Redesigning a nanobody interface, step by step

The target is a conserved domain protein from delta proteobacterium NaphS2.

Target sequence: MDNLSNQVPDLIQDKKFDEAEAVCRKLLRQYPEEIDGLHRYAELYEAQGKNWDAAEYYRKAVAFAEKAGGFGKESVQSFRQKAEKLALAEKG

Starting nanobody, numbered sequentially along its chain: QVQLVESGGGLVQPGGRLRLSCAASGFTSPFSMEQWYRQSPGTERELVAAINILAGILDYGDSVKGRFTISRDNAKTTVYLEMNSLKPEDTATYYCSAVVKGKEYWGRGTQVTVSS

Backbone model:
């Protein structure tokens, strides 16, 4: 799981967005009980300037973390703040 | 004890419709994922449709997107695959799968044949 998840930032840095998305889809399918698929997808949309989609995925990550437990309040708040900033940026 | 059972397969003409069902029984914990795969003789299994339940996200194989829809009933004991605009290349054995507590379970499959 960690090796697959860590490919996403490298692919984003290299502007290989279609490949990064394929890895994000694989994370969601193969590791549905890990937050990584949601988090990496949010980062992918953010890197592409797709602010509405990025905000949606950060909100999904918040909901996942609150339901699963074991995440620190600061981590969850960081995802929540990201979602709010991206939603505001999209509205102008 | 735990069981996934597919039903609804059969023979249908091109352009036709089918609805597959996957009934779950004996499971004591909520699913994290439910999905449909298919396999034709001589090929590897391929993803048809998936619900990542924990994430609230649907995914579809590229060849079926726009034609197939995955859904769950209100009791969350049955997952469905609505198949529209069926093509001969959709002919395959369709398998239901579920993930519970990191463990993957499979049904025995149901045959779908699309032919004139």

All structures and binding effects described here are predicted by computation, and none has been measured in a laboratory.

Step 1. What does G56T+G102L do to the starting design, our first incumbent? Both binder glycines make backbone hydrogen bonds, Gly56 in CDR2 to the target's Lys60 and Gly102 in CDR3 to its Glu33.

Prediction: A large loss, so the incumbent stays. The variant cannot be placed reliably on the target. One or both loops may need glycine's small size or flexibility, but the two effects cannot be separated.

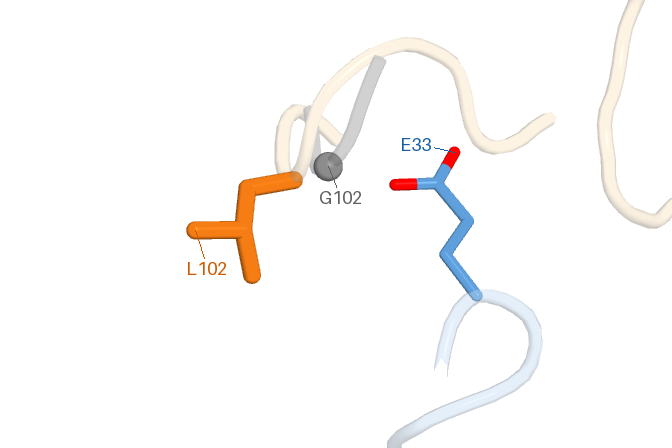
G102L near target Glu33, with the variant laid onto the earlier pose (old side chain gray, new one orange, target residues blue). Only one of the repeated predictions is pictured each time, with dashes for its possible hydrogen bonds; some don't hold up in repeat predictions, and the text doesn't count them.

Step 2. How does the conservative pair I57L+K101R fare? Ile57 in CDR2 rests against the target's Leu28, Tyr57 and Lys60, while the backbone of Lys101 in CDR3 hydrogen-bonds to target Glu33.

Prediction: The pair is deleterious and is dropped. Arg101 keeps the backbone bond, but Leu57 now meets the target's Arg25 and Leu28, leaving Tyr57 and Lys60. The binder's Leu47 and Leu54 also lose touch with target Arg29 and Glu33, respectively, so thinner packing is a plausible cause.

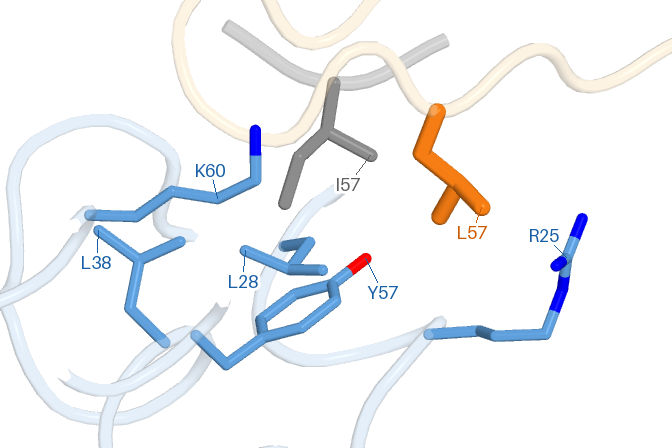
I57L among target Arg25, Leu28, Tyr57 and Lys60.

Step 3. What about L54D+I57Y+V99Y? Leu54 in CDR2 touches the target's Glu33, Phe64 and Lys67, Ile57 its Leu28, Tyr57 and Lys60, and Val99 in CDR3 its Pro32.

Prediction: Strongly deleterious, with no dependable binding arrangement, and the incumbent stands. A charged aspartate may sit poorly beside target Phe64, or either tyrosine may be too bulky for its site.

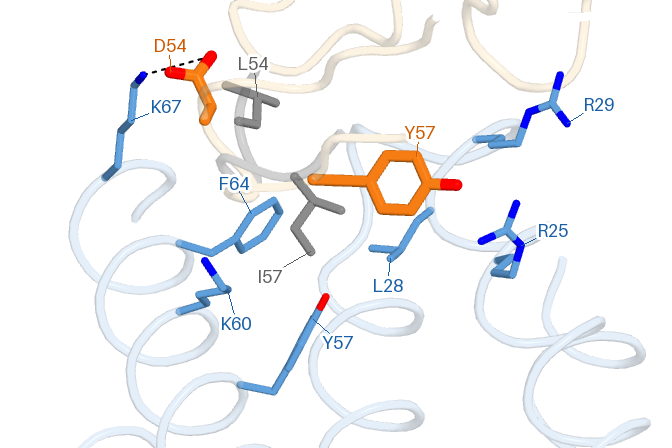
I57Y and L54D with target Leu28, Tyr57, Lys60, Phe64 and Lys67.

Step 4. What happens with N52Y+I57L+K101R? Asn52 in CDR2 hydrogen-bonds to the backbone of target Leu28 and touches Pro32. Ile57 and Lys101 have the contacts described in step 2.

Prediction: A gain, and all three substitutions enter the incumbent. Tyr52 gives up the hydrogen bond to lie against the target's Leu28 and Arg29, while Leu57 and Arg101 keep their predecessors' contacts. The binder's Asp62 gains a salt bridge to target Arg25, though Met33 leaves target Arg29. Only N52Y distinguishes this variant from step 2, so it earns the credit in this background, probably because its broad ring covers more of the target's helix.

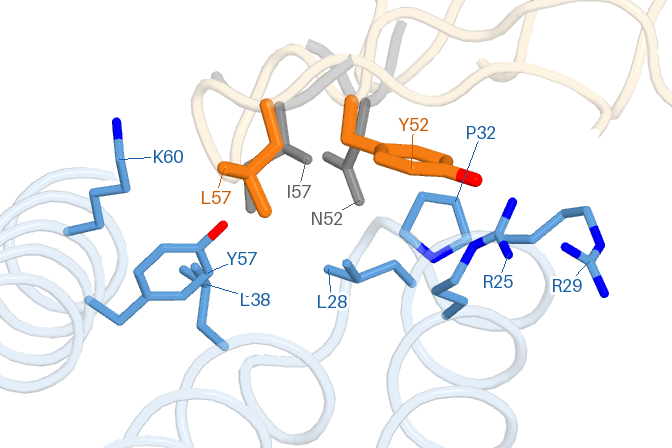
I57L and N52Y with target Leu28, Arg29, Pro32, Tyr57 and Lys60.

Step 5. Does M33T+G102K help or hurt? Met33 in CDR1 leans on the target's Pro32, and Gly102 makes its backbone bond to target Glu33.

Prediction: The pair brings a large loss and is discarded. No trustworthy complex emerges. A lysine near a glutamate looks attractive on paper, but shortening the methionine or replacing the glycine may cost more than any charge attraction returns.

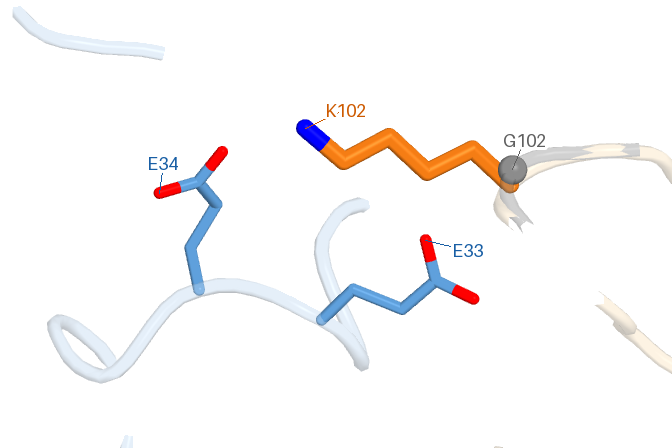
G102K near target Glu33 and Glu34, with the variant laid onto the earlier pose.

Step 6. What follows from S32Y+Y52I+R101T? Ser32 in CDR1 touches and hydrogen-bonds to target Glu33, which the backbone of Arg101 also holds. Tyr52 covers the target's Leu28 and Arg29.

Prediction: A large loss, leaving the incumbent in place. The binder's position becomes uncertain. Removing the tyrosine that helped in step 4 is a reasonable suspect, although crowding at binder position 32 or the loss of arginine could contribute.

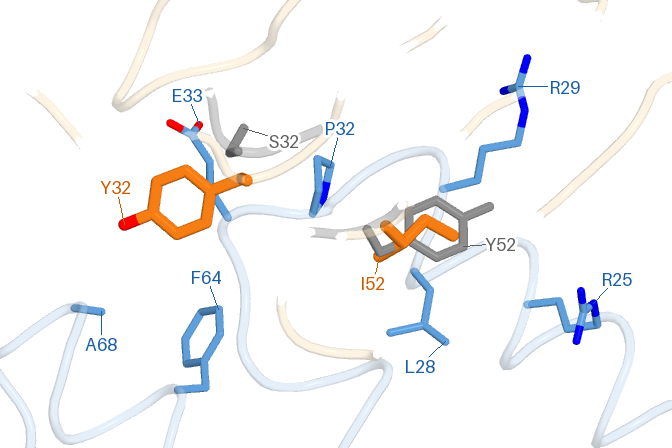
S32Y and Y52I with target Leu28, Arg29, Pro32 and Glu33.

Step 7. What if two CDR1 neighbours shrink, as in S32A+M33T? Ser32 hydrogen-bonds to the target's Glu33, and Met33 contacts its Pro32.

Prediction: This combination is strongly deleterious and is set aside. Without a reliable model of the complex, there are no new contacts to read. Trimming both side chains may leave the loop too little to grip with in this background.

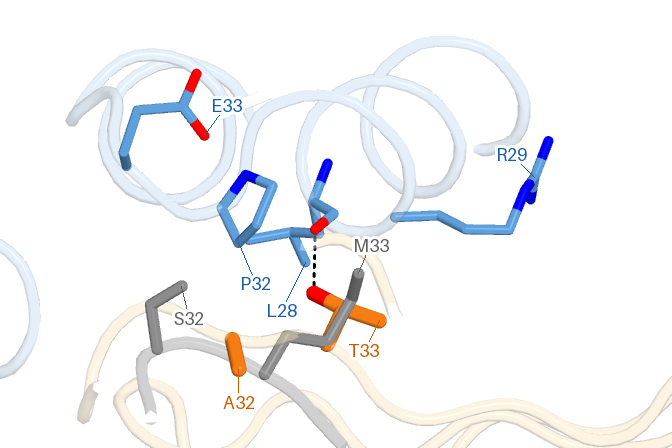
M33T and S32A beside target Leu28, Arg29, Pro32 and Glu33.

Step 8. How does M33T+A55L compare with the incumbent? Met33 sits against target Pro32, and Ala55 in CDR2 against target Leu38.

Prediction: A large loss, and the pair is not kept. Leu55 reaches the target's Leu28 and Phe64, but Thr33 only grazes its Leu28 and Arg29. The binder shifts, picking up framework contacts while its Ser32 and Leu54 let go of target Glu33. That lost hold may outweigh the additions.

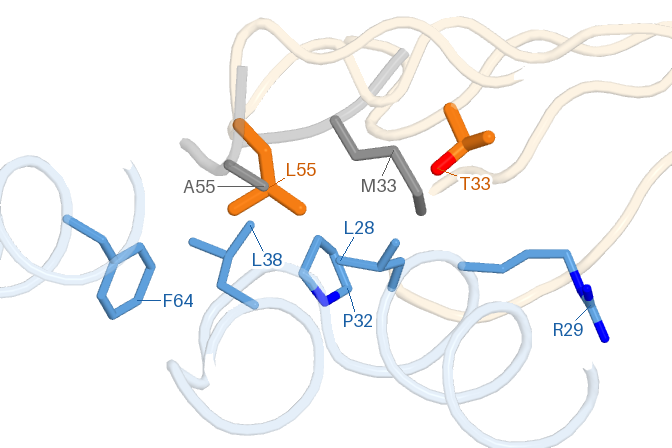
A55L and M33T with target Leu28, Arg29, Pro32, Leu38 and Phe64.

Step 9. And the pairing S32A+A55L? Ser32 supplies a hydrogen bond to the target's Glu33, while Ala55 touches only its Leu38.

Prediction: Beneficial, making this the new incumbent. Ala32 loses the hydrogen bond but nestles against target Pro32 and Glu33. Leu55 spans the target's Pro32, Leu38 and Phe64, a nonpolar patch that leucine probably fills better than alanine. Each substitution had been part of a predicted loss alongside M33T, which suggests that threonine was the burden in those pairings.

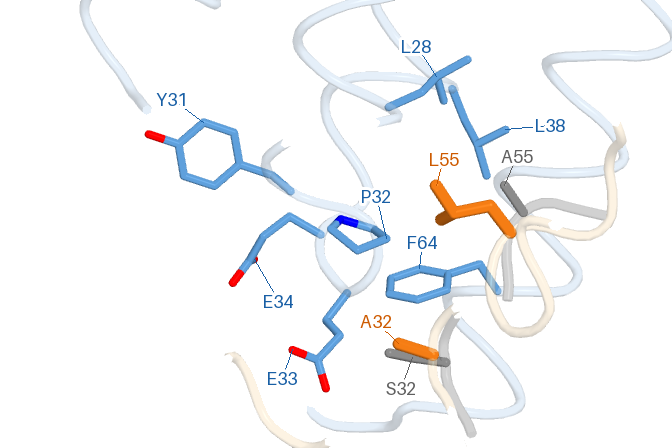
A55L and S32A with target Pro32, Glu33, Leu38 and Phe64.

Step 10. What do the larger side chains of A32M+L54W do? Ala32 contacts the target's Pro32 and Glu33, and Leu54 its Glu33 and Phe64.

Prediction: They give a loss, and the incumbent holds. Trp54 lies along target Ala63, Phe64 and Lys67, and the binder's Ser29 and Phe31 join the interface. However, Met32 hardly reaches target Pro32, Leu55 loses the target's Pro32 and Phe64, and Tyr52 loses its Arg29. The extra bulk seems to buy new contacts at the expense of established ones.

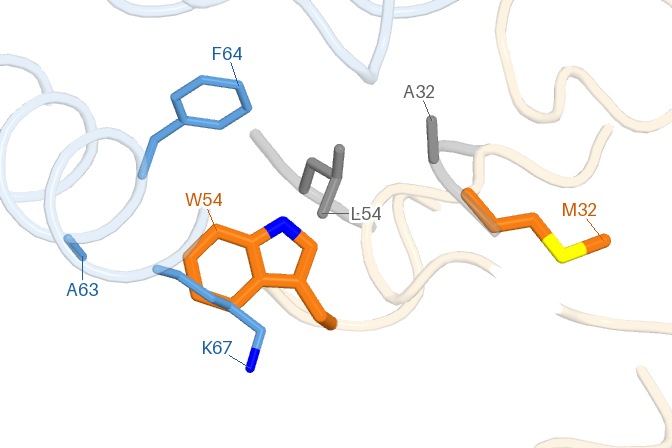
L54W and A32M with target Ala63, Phe64 and Lys67, the old binder laid onto the new pose.

Step 11. Where does G56Y+G102H lead? These glycines bond through their backbones to the target's Lys60 and Glu33, respectively.

Prediction: To a large loss, so both glycines stay. The backbone bonds survive, Tyr56 adds packing against target Lys60 and Ala63, and His102 adds a hydrogen bond to target Glu33. Elsewhere, though, target Arg25 loses both its hydrogen bond to the binder's Tyr60 backbone and its salt bridge to Asp62. The local additions may not repay that disruption.

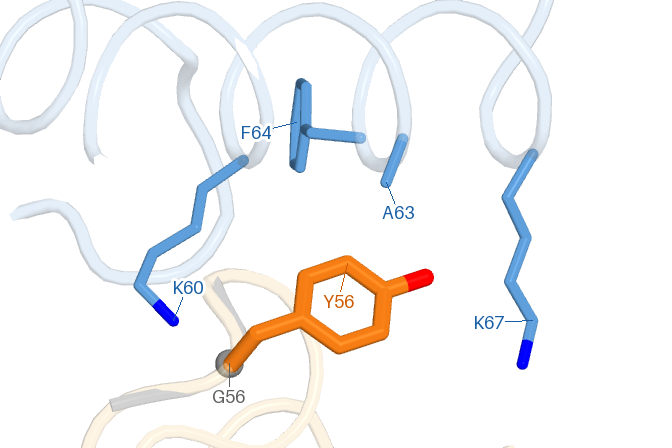
G56Y beside target Lys60, Ala63, Phe64 and Lys67.

Step 12. What is the effect of L55M+V100M? Leu55 occupies the target's Pro32, Leu38 and Phe64 patch, whereas Val100 in CDR3 only brushes its Glu33.

Prediction: Strongly deleterious, and neither methionine is retained. Met55 keeps the target's Pro32 and Leu38 but trades Phe64 for Leu28, and Met100 remains peripheral. Branched leucine may fit better than flexible methionine, but such modest contact changes do not explain the size of the loss.

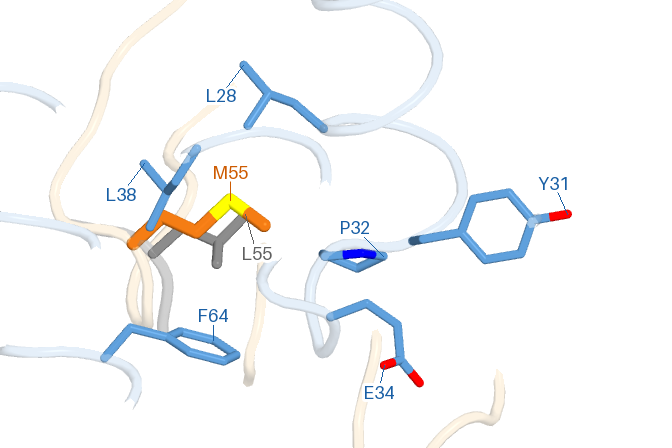
L55M among target Leu28, Pro32, Leu38 and Phe64.

Step 13. How does the design respond to L55A+D59S? Leu55 covers that same nonpolar patch, and Asp59 in CDR2 forms a salt bridge with target Arg25.

Prediction: With a large loss, so the incumbent is unchanged. Ala55 reaches only target Leu38, and Ser59 makes no lasting contact. Target Arg25 also loses its bonds to the binder's Tyr60 and Asp62. Reduced packing and lost charge pairing could both matter, despite a new backbone bond from binder Ile53 to target Lys67.

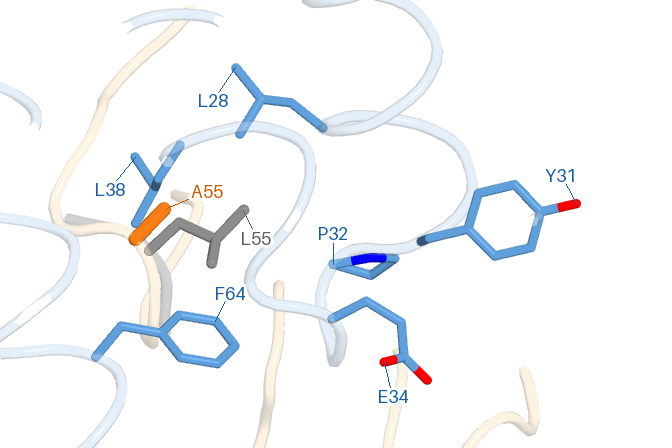
L55A facing target Pro32, Leu38 and Phe64.

Step 14. What comes of M33T+L54F? Met33 rests on the target's Pro32, and Leu54 on its Glu33 and Phe64.

Prediction: A gain, and both substitutions join the incumbent. The binder shifts, with Thr33 hydrogen-bonding to the backbone of target Leu28 and touching Arg29 and Pro32. Phe54 lies along the target's Ala63, Phe64 and Lys67, and binder Phe31 now meets target Glu33, Phe64 and Lys67. Ala32, Tyr52 and Leu55 each give up some packing.

Every earlier variant carrying M33T had a large predicted loss, so context evidently matters. Perhaps the aromatic rings settle the binder where threonine can reach the target's backbone, though neither substitution is tested alone.

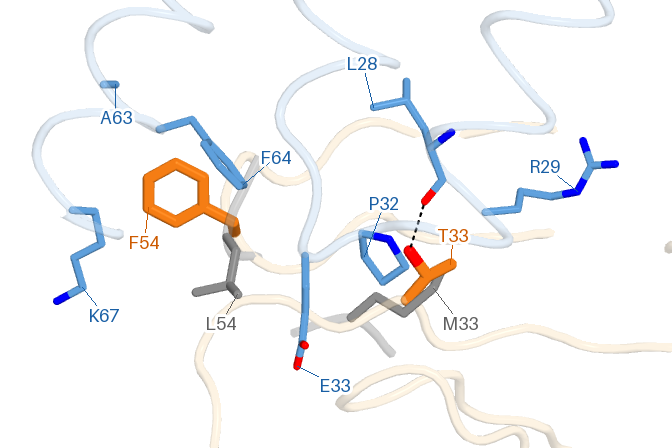
L54F and M33T with target Leu28, Arg29, Pro32, Ala63, Phe64 and Lys67.

Step 15. Which way does L58F+V99K move the design? Leu58 in CDR2 has no consistent partner on the target, while Val99 touches the target's Gln30 and Pro32.

Prediction: The pair is strongly deleterious and is left behind. Phe58 just skims target Arg25. Lys99 keeps target Pro32 and hydrogen-bonds to the backbone of Gln30. The contacts alone do not account for the loss, though partly burying a lysine without an acidic partner could be costly.

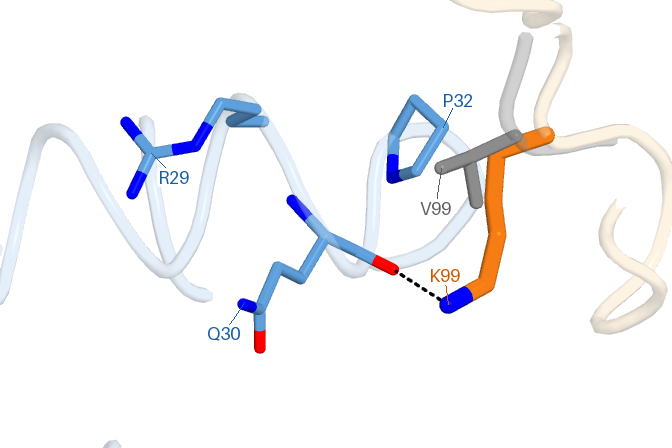
V99K beside target Arg29, Gln30 and Pro32.

Step 16. What about the two tyrosines of T33Y+G102Y? Thr33 bonds to the target's Leu28 backbone and contacts its Arg29 and Pro32. Gly102 now has only a glancing contact with target Glu33.

Prediction: A large loss, with no credible placement on the target, so the incumbent remains. Tyrosine may be too wide for a site that has housed methionine and threonine. Replacing Gly102 has also accompanied a large predicted loss each time, so either change could be responsible.

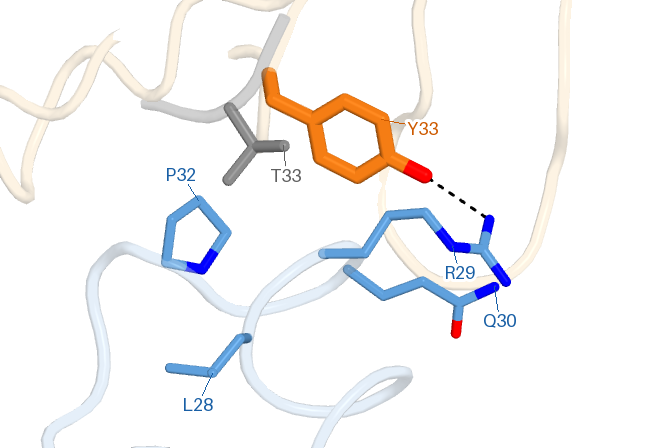
T33Y with target Leu28, Arg29, Gln30 and Pro32.

Step 17. How does Y52S+F54T+V100R turn out? Tyr52 now contacts the target's Leu28, Pro32 and Leu38, and Phe54 its Ala63, Phe64 and Lys67. Val100 scarcely meets target Glu33.

Prediction: Strongly deleterious, and the set is rejected. No well-defined complex is found. Exchanging two aromatic rings for small polar side chains probably removes much of the central packing, although the arginine's share is unknown.

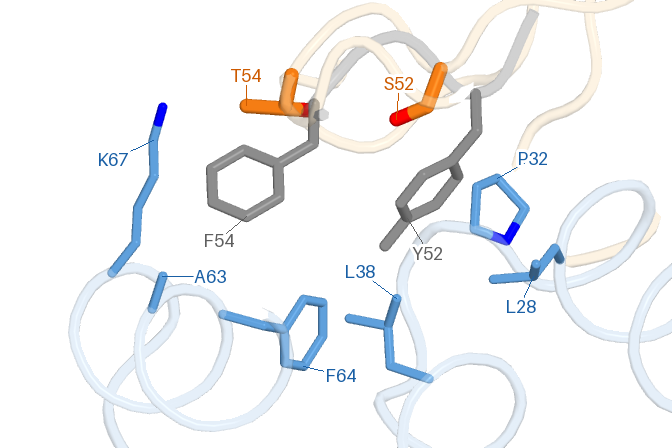
F54T and Y52S with target Leu28, Pro32, Leu38, Ala63, Phe64 and Lys67.

Step 18. What does S29T+L58M change? The binder's Ser29, in CDR1, hydrogen-bonds to target Glu33, while Leu58 has no stable target contact.

Prediction: A loss, and the incumbent is kept. Neither Thr29 nor Met58 holds a contact with the target. The missing hydrogen bond is a likely cause: threonine also has a hydroxyl, but its extra methyl group may turn it away.

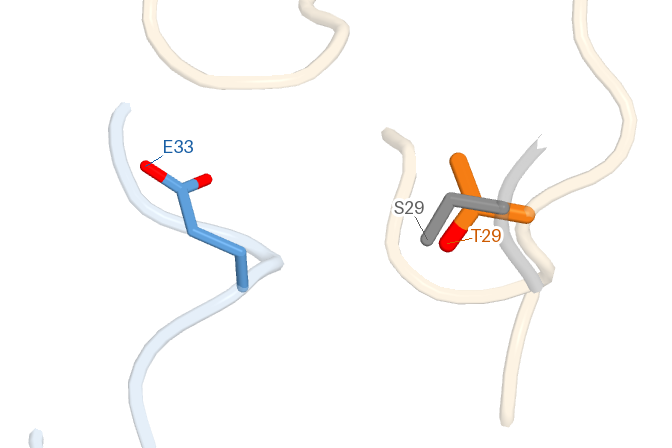
S29T near target Glu33.

The best design overall comes from step 14 and carries S32A+M33T+N52Y+L54F+A55L+I57L+K101R. It shows a large predicted gain over the start, with a confidently modelled interface.

Final sequence: QVQLVESGGGLVQPGGRLRLSCAASGFTSPFATEQWYRQSPGTERELVAAIYIFLGLLDYGDSVKGRFTISRDNAKTTVYLEMNSLKPEDTATYYCSAVVRGKEYWGRGTQVTVSS

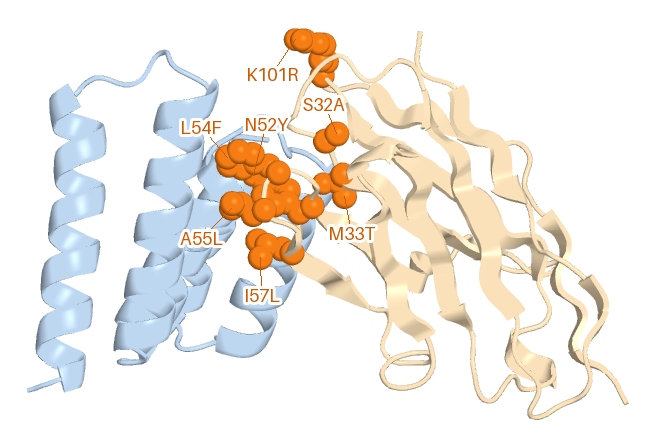
The whole final complex, with the target pale blue, the binder pale orange and the side chains that differ from the start as orange spheres.

What does this target want from a binder? The predictions favor a largely nonpolar CDR2 face: tyrosine at binder position 52 over the target's Leu28, Pro32 and Leu38, phenylalanine at 54 along its Ala63, Phe64 and Lys67, and leucine at 55 against its Leu38. Tyr52 has the cleanest evidence, since the others arrive in combinations. Leu57 and Arg101 are carried along with no demonstrated benefit of their own.

Around that core, the favored design uses Phe31 beside target Phe64 and Val99 against target Pro32, with a small residue at binder position 32. Threonine at 33 is favored only in the design that also has Ala32, Phe54 and Leu55. Polar contacts secure the edges, with binder Asp59 facing the target's Arg25 and Arg29, and binder Ser29 and the Arg101 backbone holding target Glu33.

The predictions argue against bulky residues at binder position 32, tyrosine at 33, small polar residues at 52 or 54, lysine at 99, removing the acid at 59, and replacing Leu55, Gly56 or Gly102, although each warning rests on combined substitutions. They also favor judging the interface as a whole, because a side chain that gains contacts of its own can still be part of a predicted loss when others let go.